The target was mitochondrial glutaredoxin-2 from Podocopida.

Target sequence: MGTASSQLDPEVTEKVSRDVNDLISKHRVVIFAKNICPYCHMAKNVFIEMNEAYHWVDLSKRPDGREMQYFLADLTGQSTVPRVFVNGKCIGGGQETQELYKKGILQNLLNQS

Starting nanobody, numbered sequentially along the chain: EVQLQASGGGFVQPGGSLRLSCAASGATIRNSIMGWFRQAPGKEREFVSAIVTGGTTYHYYADSVKGRFTISRDNSKNTVYLQMNSLRAEDTATYYCAWGPAEYEDYDEYYWGQGTQVTVSS

Predicted structure:
């Protein structure tokens, strides 16, 4: 039933790949998110509580947001938001981010740059 | 099919309290994401609070309201509430509720209620 997403514009897909890789290499913390997603705000609140700067990417406000979410799914193996990156490596979604924080592991990941 | 009725807004002085309600029909609030968003004139709609229910229930808040607002639910009334305490002028906005399935990945397709106005002014 309906696989129209397989017909994505190759130029958009290549640009999205470059943009994602640039973002996750440029920022210590990147959160790919949607504004109304509660799990996305859970992830953000962890970094706010830690007083850690983060880069918020709202996929719902980008003209290429669907293509970017698709690329993130291919890159990380998960199609859901949030996708949270620390020092260029995906650490999971909102629940995983909070669990790592409570265990003290997230603090170590942030310091491994 | 899914309908959300938001209510409880009004005028209040700074430091006051209001309780918003969002009653759902056509969908259960069990195993769901329900949230409150707000939009002030000339600004983008912003996240306020959400309750996610499934095997475990989680409560989330925007930093600007944490400690002042409390989200809760009443399953028997299929209703979610937002208790707003210590209100400030910057809380003035139209407040909207939204509903989606808990595992739903595309939040752009959430159902939205009509807004209820909250005005905090001396």
């Amino acid at each position: 039933m309906g696989t129209a997403s397989s017909q994505l514009d190759p130029e958009v897909t290549e640009k999205v790949s470059r943009d994602v890789n640039d973002l996750i290499s440029k920022h210590r913390v990147v959160i790919f998110a949607k504004n109304i997603c509660p799990y996305c705000h859970m992830a953000k609140n962890v970094f706010i509580e830690m007083n850690e700067a983060y880069h918020w990417v709202d996929l719902s406000k980008r003209p290429d947001g669907r293509e970017m979410q698709y690329f993130l799914a291919d890159l990380t193996g998960q199609s859901t938001v949030p996708r949270v990156f620390v020092n260029g490596k995906c650490i999971g979604g909102g629940q995983e981010t909070q669990e790592l924080y409570k265990k003290g592991i997230l603090q170590n990941l942030l310091n491994q740059s | 099919e899914v309908q959300l009725q938001a209510s409880g807004g009004g005028f209040v002085q700074p430091g006051g309290s209001l309780r918003l309600s969002c009653a759902a029909s056509g969908a259960t609030i069990r195993n769901s994401i329900m949230g409150w968003f707000r939009q002030a004139p000339g600004k983008e709609r912003e996240f306020v609070s959400a309750i996610v229910t499934g095997g475990t229930t989680y409560h989330y808040y925007a930093d600007s309201v944490k400690g002042r607002f409390t989200i809760s639910r009443d399953n028997s009334k299929n209703t979610v509430y937002l208790q707003m305490n210590s209100l400030r002028a910057e809380d003035t906005a139209t407040y909207y509720c939204a509903w989606g399935p808990a595992e739903y990945e595309d939040y752009d397709e959430y159902y939205w209620g009509q807004g209820t106005q909250v005005t905090v002014s001396s």

All structures and binding effects described here were predicted by computation, and none was measured.

The first mutant, E105K, scored level with the parent sequence. It reversed a charge in the binder's CDR3, but neither version settled into a reliable position on the target, so there were no contacts to compare. Glu105 stayed.

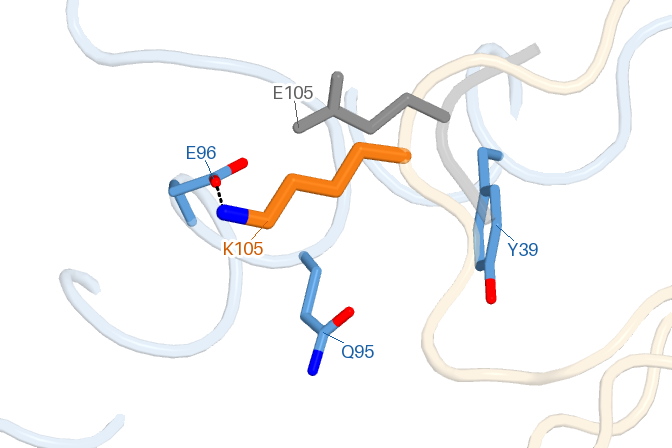
E105K near target Tyr39, Gln95 and Glu96, with the old side chain gray, the new one orange and target residues blue. In every panel, a dashed line is a polar contact in that particular model; the discussion ignores those that don't recur across predictions.

The predicted effect of E105Y+D106Y+D108G was negative. Three CDR3 carboxylates gave way to two aromatic rings and a glycine. The binding mode remained undefined, leaving no structural explanation, and the substitutions were dropped.

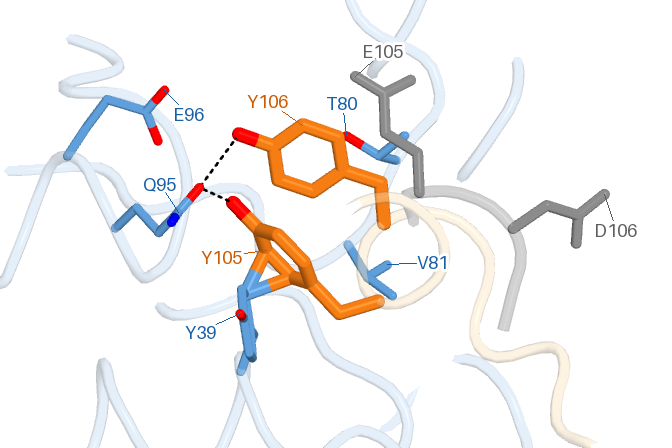
E105Y and D106Y near target Tyr39, Thr80 and Glu96.

Y58S+D108E was computed to be favorable and became the parent sequence. The nanobody now had a defined placement, with Glu108 in CDR3 forming a salt bridge to target Lys34 and Ser58 in CDR2 grazing target Lys102. Glutamate reaches one methylene farther than aspartate, which may have suited the lysine, but the two substitutions were not tested separately.

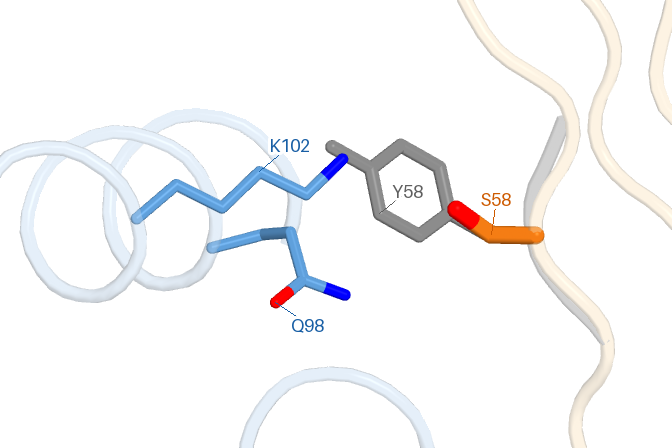
Y58S beside target Gln98 and Lys102.

E103W made no appreciable difference to the prediction and was not kept. Glu103 in CDR3 had only brushed target Gln95, whereas tryptophan lay against Tyr39 and Gln95 and made a backbone hydrogen bond to Tyr39. Binder Tyr61 also gained a backbone hydrogen bond to target Asn45. However, the Glu108 salt bridge disappeared, as did the backbone bond from binder Ala102 to Gln95, so gains and losses may have cancelled.

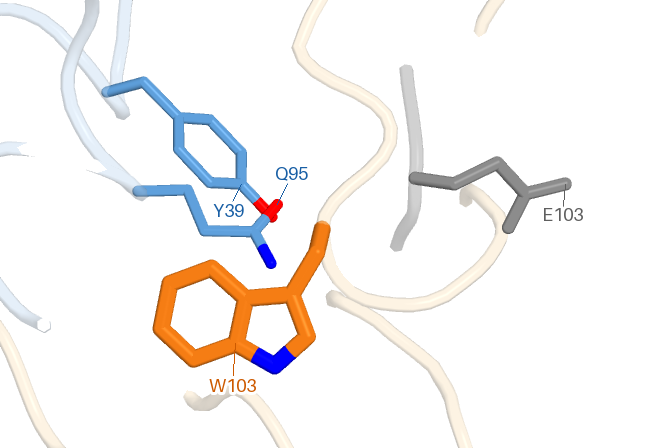
E103W with target Tyr39 and Gln95.

E105D+D106Y scored below the parent sequence, and its placement was uncertain. Binder Glu105 had rested against target Tyr39 and Gly93 while hydrogen bonding to the backbone of Gly94 and Gln95, and binder Asp106 had leaned on target Thr80. Backbone amides at the start of a helix, as here, are good partners for a carboxylate. Aspartate may have been too short to reach them, though the bulky tyrosine next door could equally have been responsible.

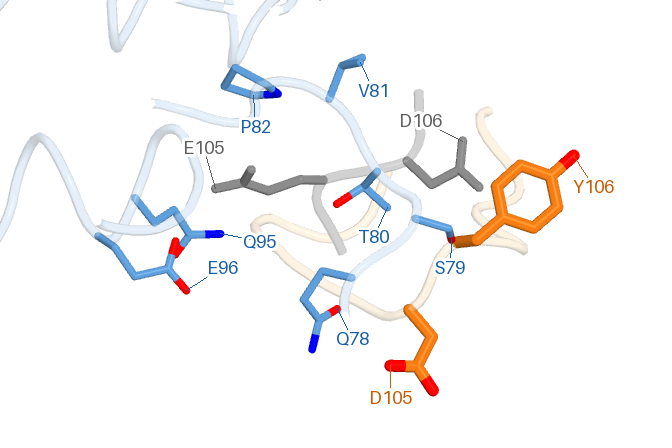
E105D and D106Y near target Thr80, Gln95 and Glu96.

I33L+E105L was also expected to hurt, and the model lost its defined binding mode. Ile33 in CDR1 had sat against target Pro38 and Tyr39, a surface that leucine, with its different branching, might fit less well. Leucine at 105 removed a negative charge close to target Glu96, but it also removed the side chain's ability to hydrogen bond. Either substitution could have caused the decline.

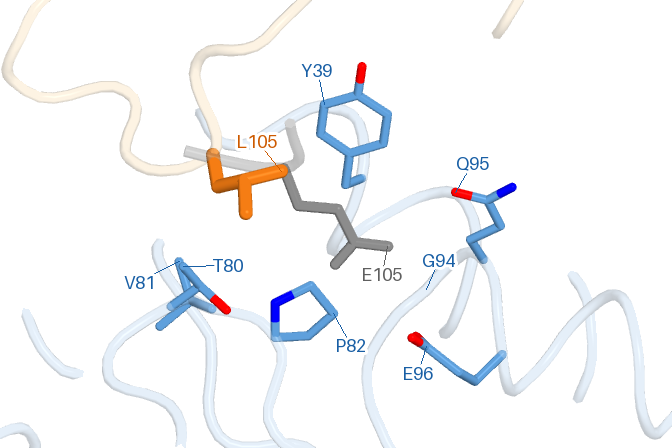
E105L near target Tyr39, Gly94, Gln95 and Glu96.

On its own, D106E was computed to be unfavorable. The charge was unchanged, yet the contact between binder Asp106 and target Thr80 gave way to a complex that could not be reliably placed. This suggested that side-chain length mattered here, either for the fit against Thr80 or for the shape of CDR3.

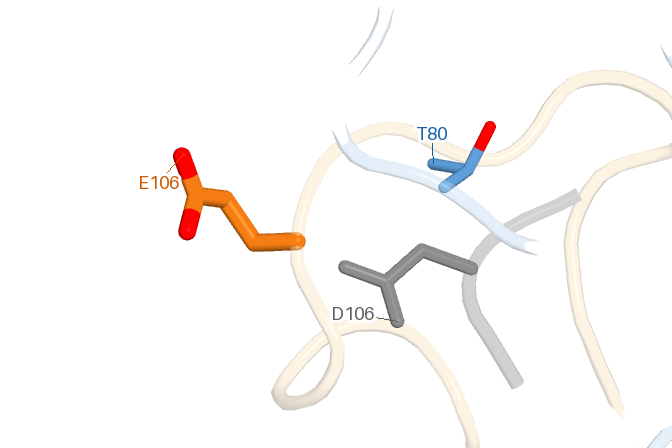
D106E beside target Thr80.

For A102G the predicted effect was negative, again with no dependable placement. Binder Ala102 had made backbone hydrogen bonds to target Tyr39 and Gln95. Glycine has the same backbone groups but much more conformational freedom, so the methyl group may have helped hold the loop in its bonding geometry.

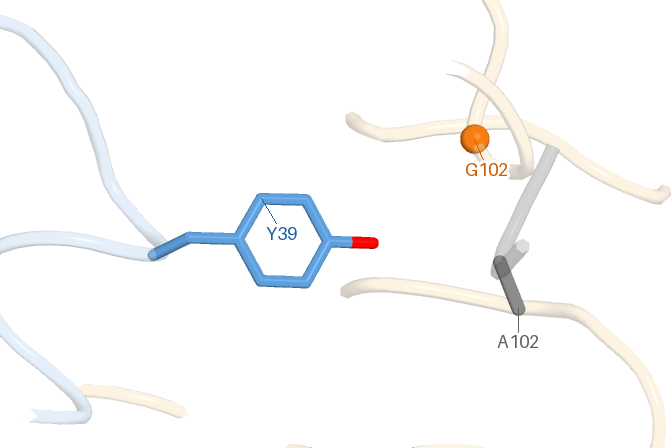
A102G beside target Tyr39.

A102S+E103V+Y110R scored far below the parent sequence and left the binding mode unresolved. It altered the binder's backbone-bonding alanine, put a β-branched valine where Glu103 had skimmed target Gln95, and replaced Tyr110, which had lain against target Pro38. Aromatic rings pair well with proline, so losing that ring was one plausible cost among the three substitutions.

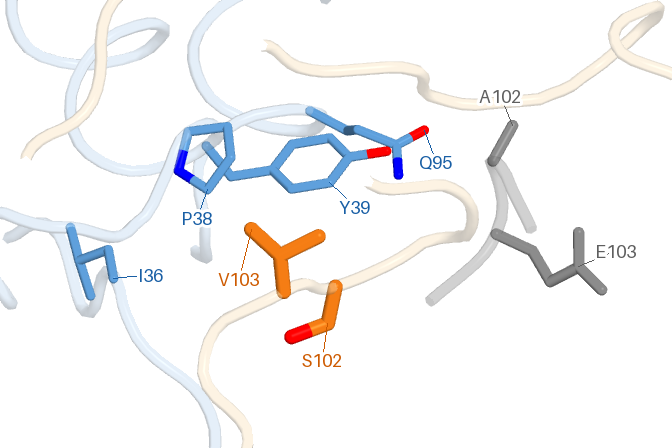
A102S and E103V near target Pro38, Tyr39 and Gln95.

E105Y+D106L+Y107L was expected to hurt severely, and no clear complex emerged. Besides giving up the Glu105 hydrogen bonds and the Asp106 contact with target Thr80, it removed binder Tyr107, whose ring had spanned target Lys34, Ile36, Cys37 and Pro38. Leucine probably could not cover so broad a patch, although its share of the damage was unknown.

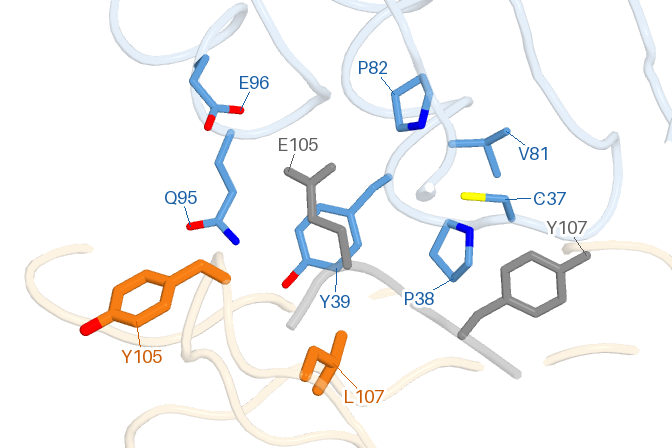
E105Y and Y107L near target Cys37, Pro38, Tyr39 and Glu96.

Y104D had a positive predicted effect and was carried forward. The CDR3 tyrosine had only grazed target Tyr39, and aspartate made similarly faint contact with Tyr39 and Gln95. The larger changes lay elsewhere: binder Asp63 gained a salt bridge to target Lys44 and Glu105 settled against Gln95, while Ala102 lost its backbone bond to Gln95. The benefit therefore seemed indirect, perhaps from a small adjustment in how the nanobody sat.

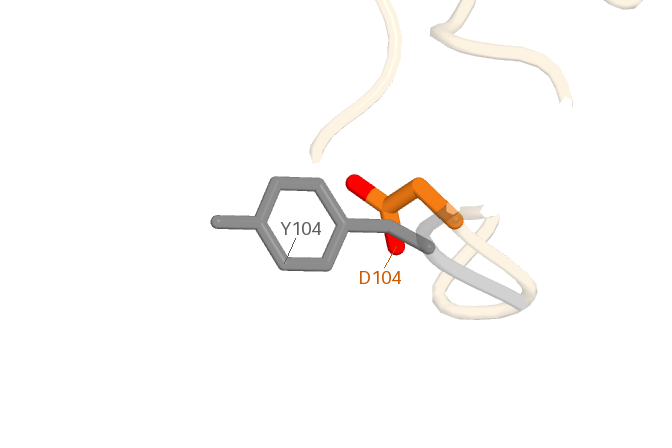
Y104D, with no target residue close enough to be drawn.

In this new background, E103W was computed to be strongly unfavorable. Binder Glu103 now made a backbone hydrogen bond to target Gln95, and with tryptophan the complex lost its defined arrangement. A backbone bond needs no particular side chain, so the contacts did not explain why a previously neutral substitution cost so much.

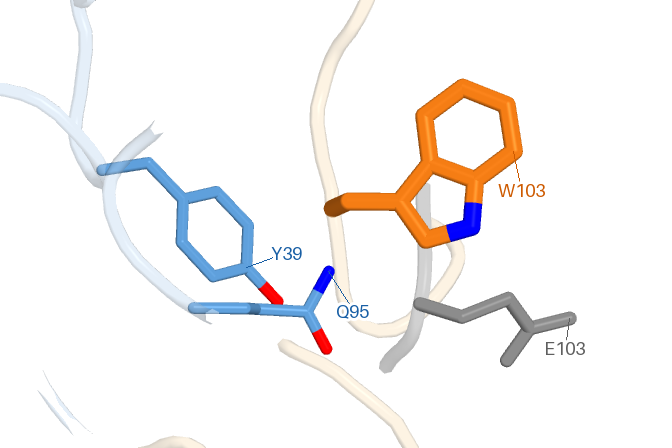
E103W near target Tyr39 and Gln95.

D106E, tried again, scored far below the parent sequence. Glutamate kept only a slight contact with target Thr80, and the whole nanobody shifted. Binder Phe47 came off target Ile36, Glu105 came off Tyr39, and the salt bridge from Asp63 to target Lys44 broke. An extra methylene at 106 apparently disturbed the fit well beyond its own neighborhood.

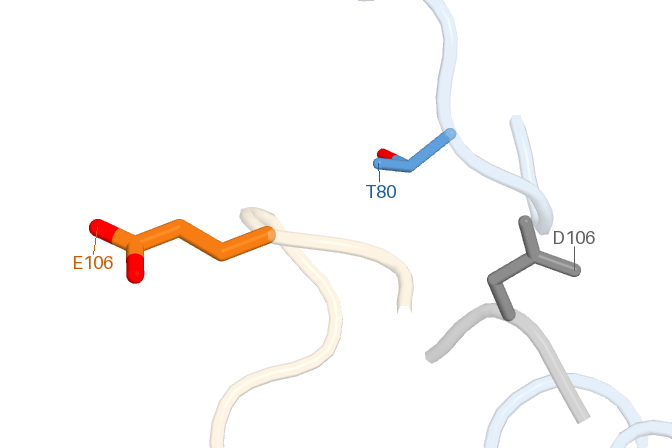
D106E next to target Thr80.

The predicted effect of Y110F was strongly negative. Phenylalanine actually lay more closely against target Pro38 and Tyr39 than the tyrosine had, but binder Ala102 lost its backbone hydrogen bond to Tyr39 and Glu105 lost its packing against Gln95. The hydroxyl may have helped organize CDR3, and closer nonpolar contact did not make up for its removal.

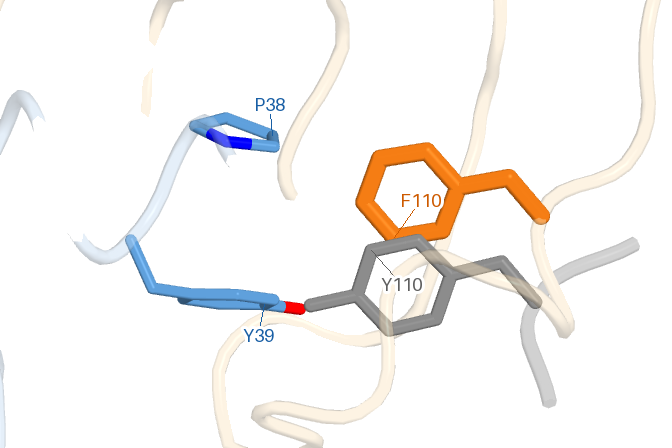
Y110F with target Pro38 and Tyr39.

S58Y, which restored the original CDR2 residue, was expected to help and joined the parent sequence. Serine had scarcely reached target Gln98, whereas the tyrosine ring rested against it, and binder Val52 gained contact with target Tyr39. The larger side chain seemed to fill out this edge of the interface. The result also hinted that the earlier gain from Y58S+D108E owed more to the glutamate, though the background had since changed.

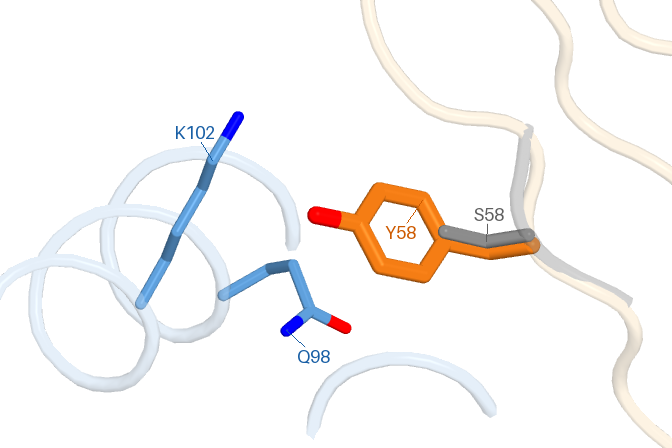
S58Y near target Gln98 and Lys102.

T56S+E103W scored far below the parent sequence and could not be placed with certainty. Thr56 in CDR2 had hydrogen bonded to target Lys102, and Glu103 had made its backbone bond to target Gln95. Serine keeps the hydroxyl but may orient it less firmly. Since E103W alone had recently been so costly, the loss could not be pinned on the serine.

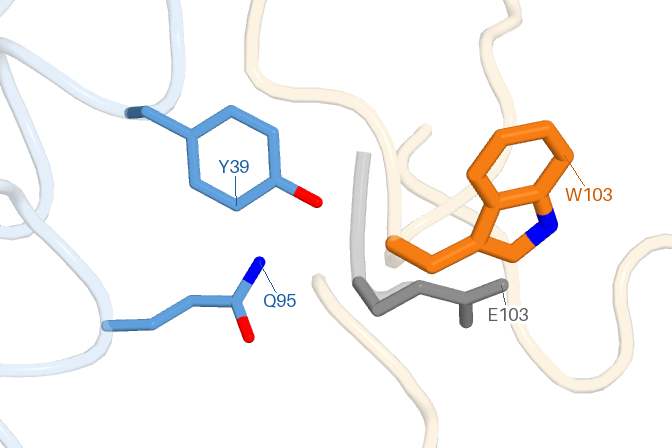
E103W beside target Tyr39 and Gln95.

T56S+E103W+E108D was likewise computed to be highly unfavorable, with no settled binding mode. The additional substitution shortened binder Glu108, which by now only brushed target Lys34. It did not rescue the other two, and its own effect could not be separated from theirs.

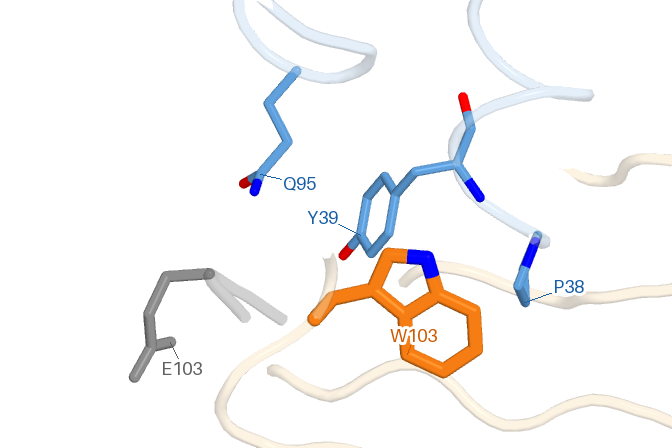
E103W near target Pro38, Tyr39 and Gln95.

T28S+P101W+E103W scored about even with the parent sequence and was set aside. Position 28 in CDR1 had no lasting target contact with either residue, and Trp101 in CDR3 skimmed target Tyr39 just as proline had. Trp103 lay against target Tyr39, Met42 and Gln95, with its backbone bond going to Tyr39 instead of Gln95. Binder Glu105 gained contact with Gly94 but lost a hydrogen bond to Gln95. Once more, added aromatic packing came with a polar loss and no net benefit.

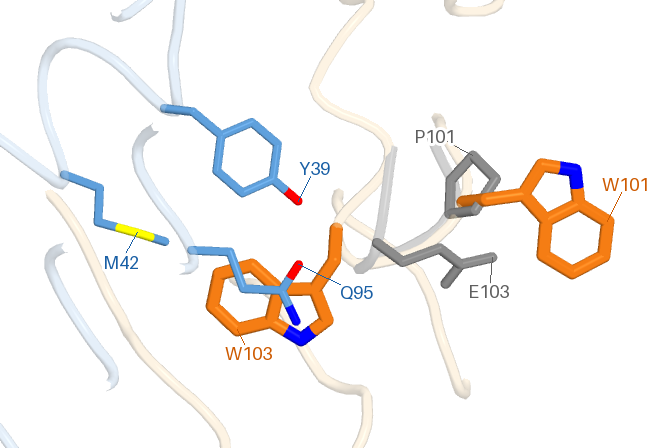
E103W and P101W with target Tyr39, Met42 and Gln95.

M34I+E103W+E109R had a positive predicted effect and was adopted. Trp103 retained the backbone hydrogen bond to target Gln95 that glutamate had made. Neither binder position 34 in CDR1 nor 109 in CDR3 engaged the target consistently, before or after, so the contacts did not account for the gain. Isoleucine might have changed the packing beneath the loops, and arginine the charge balance of an acidic CDR3, but no substitution could be credited individually.

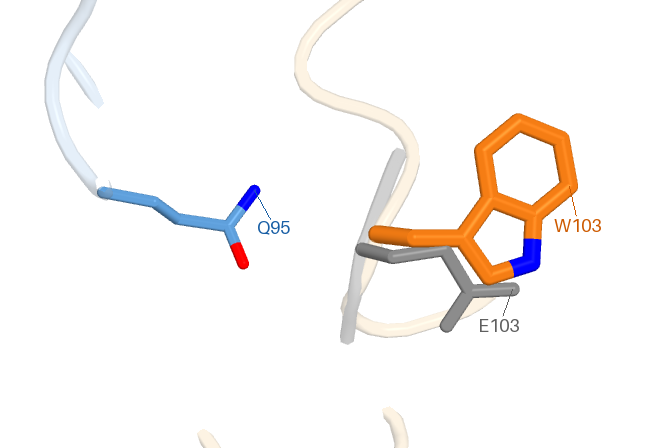
E103W beside target Gln95.

That mutant was the best design overall, scoring far above the start with a confidently predicted interface. Its net substitutions were M34I+E103W+Y104D+D108E+E109R.

Final sequence: EVQLQASGGGFVQPGGSLRLSCAASGATIRNSIIGWFRQAPGKEREFVSAIVTGGTTYHYYADSVKGRFTISRDNSKNTVYLQMNSLRAEDTATYYCAWGPAWDEDYERYYWGQGTQVTVSS

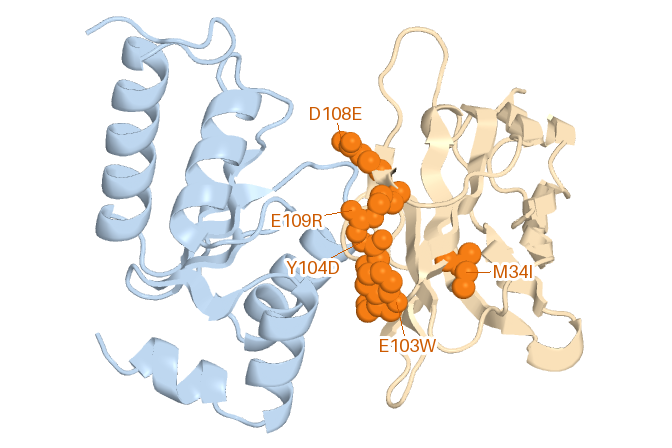
The final complex, with the target pale blue, the binder pale orange and side chains that differ from the start as orange spheres.

Taken together, the predictions favored nonpolar and aromatic cover for the target surface from Ile36 to Met42. Binder Tyr107 spanned target Lys34 and Ile36 through Pro38, Ile33 met Pro38 and Tyr39, and Val52 met Tyr39 and Met42. The framework contributed too, although it was never varied: Phe37, Arg45 and Phe47 gathered around target Ile36, while Tyr60 lay against Met42 and Asn45 and hydrogen bonded to Gln98.

Along the target helix beginning at Gly94, the models favored mostly polar partners. Binder Glu105 bonded to the backbone of Gly94 and Gln95 despite the nearby charge of Glu96, and the backbones of Ala102 and Trp103 engaged Gln95, with Ala102 also bonding to Tyr39. Farther along, a tyrosine at binder position 58 suited target Gln98, and the Thr56 hydroxyl met target Lys102.

Elsewhere in CDR3, the predictions preferred a short aspartate at 106 against target Thr80, aspartate over tyrosine at 104, and tyrosine at 110. They argued against glycine at 102, glutamate at 106 and phenylalanine at 110, and every mutant that replaced Glu105 in a defined complex fared worse, though always with other substitutions present. Tryptophan at 103 was favored only alongside M34I+E109R, and extra packing brought no predicted benefit where it cost CDR3 its hydrogen bonds to the target.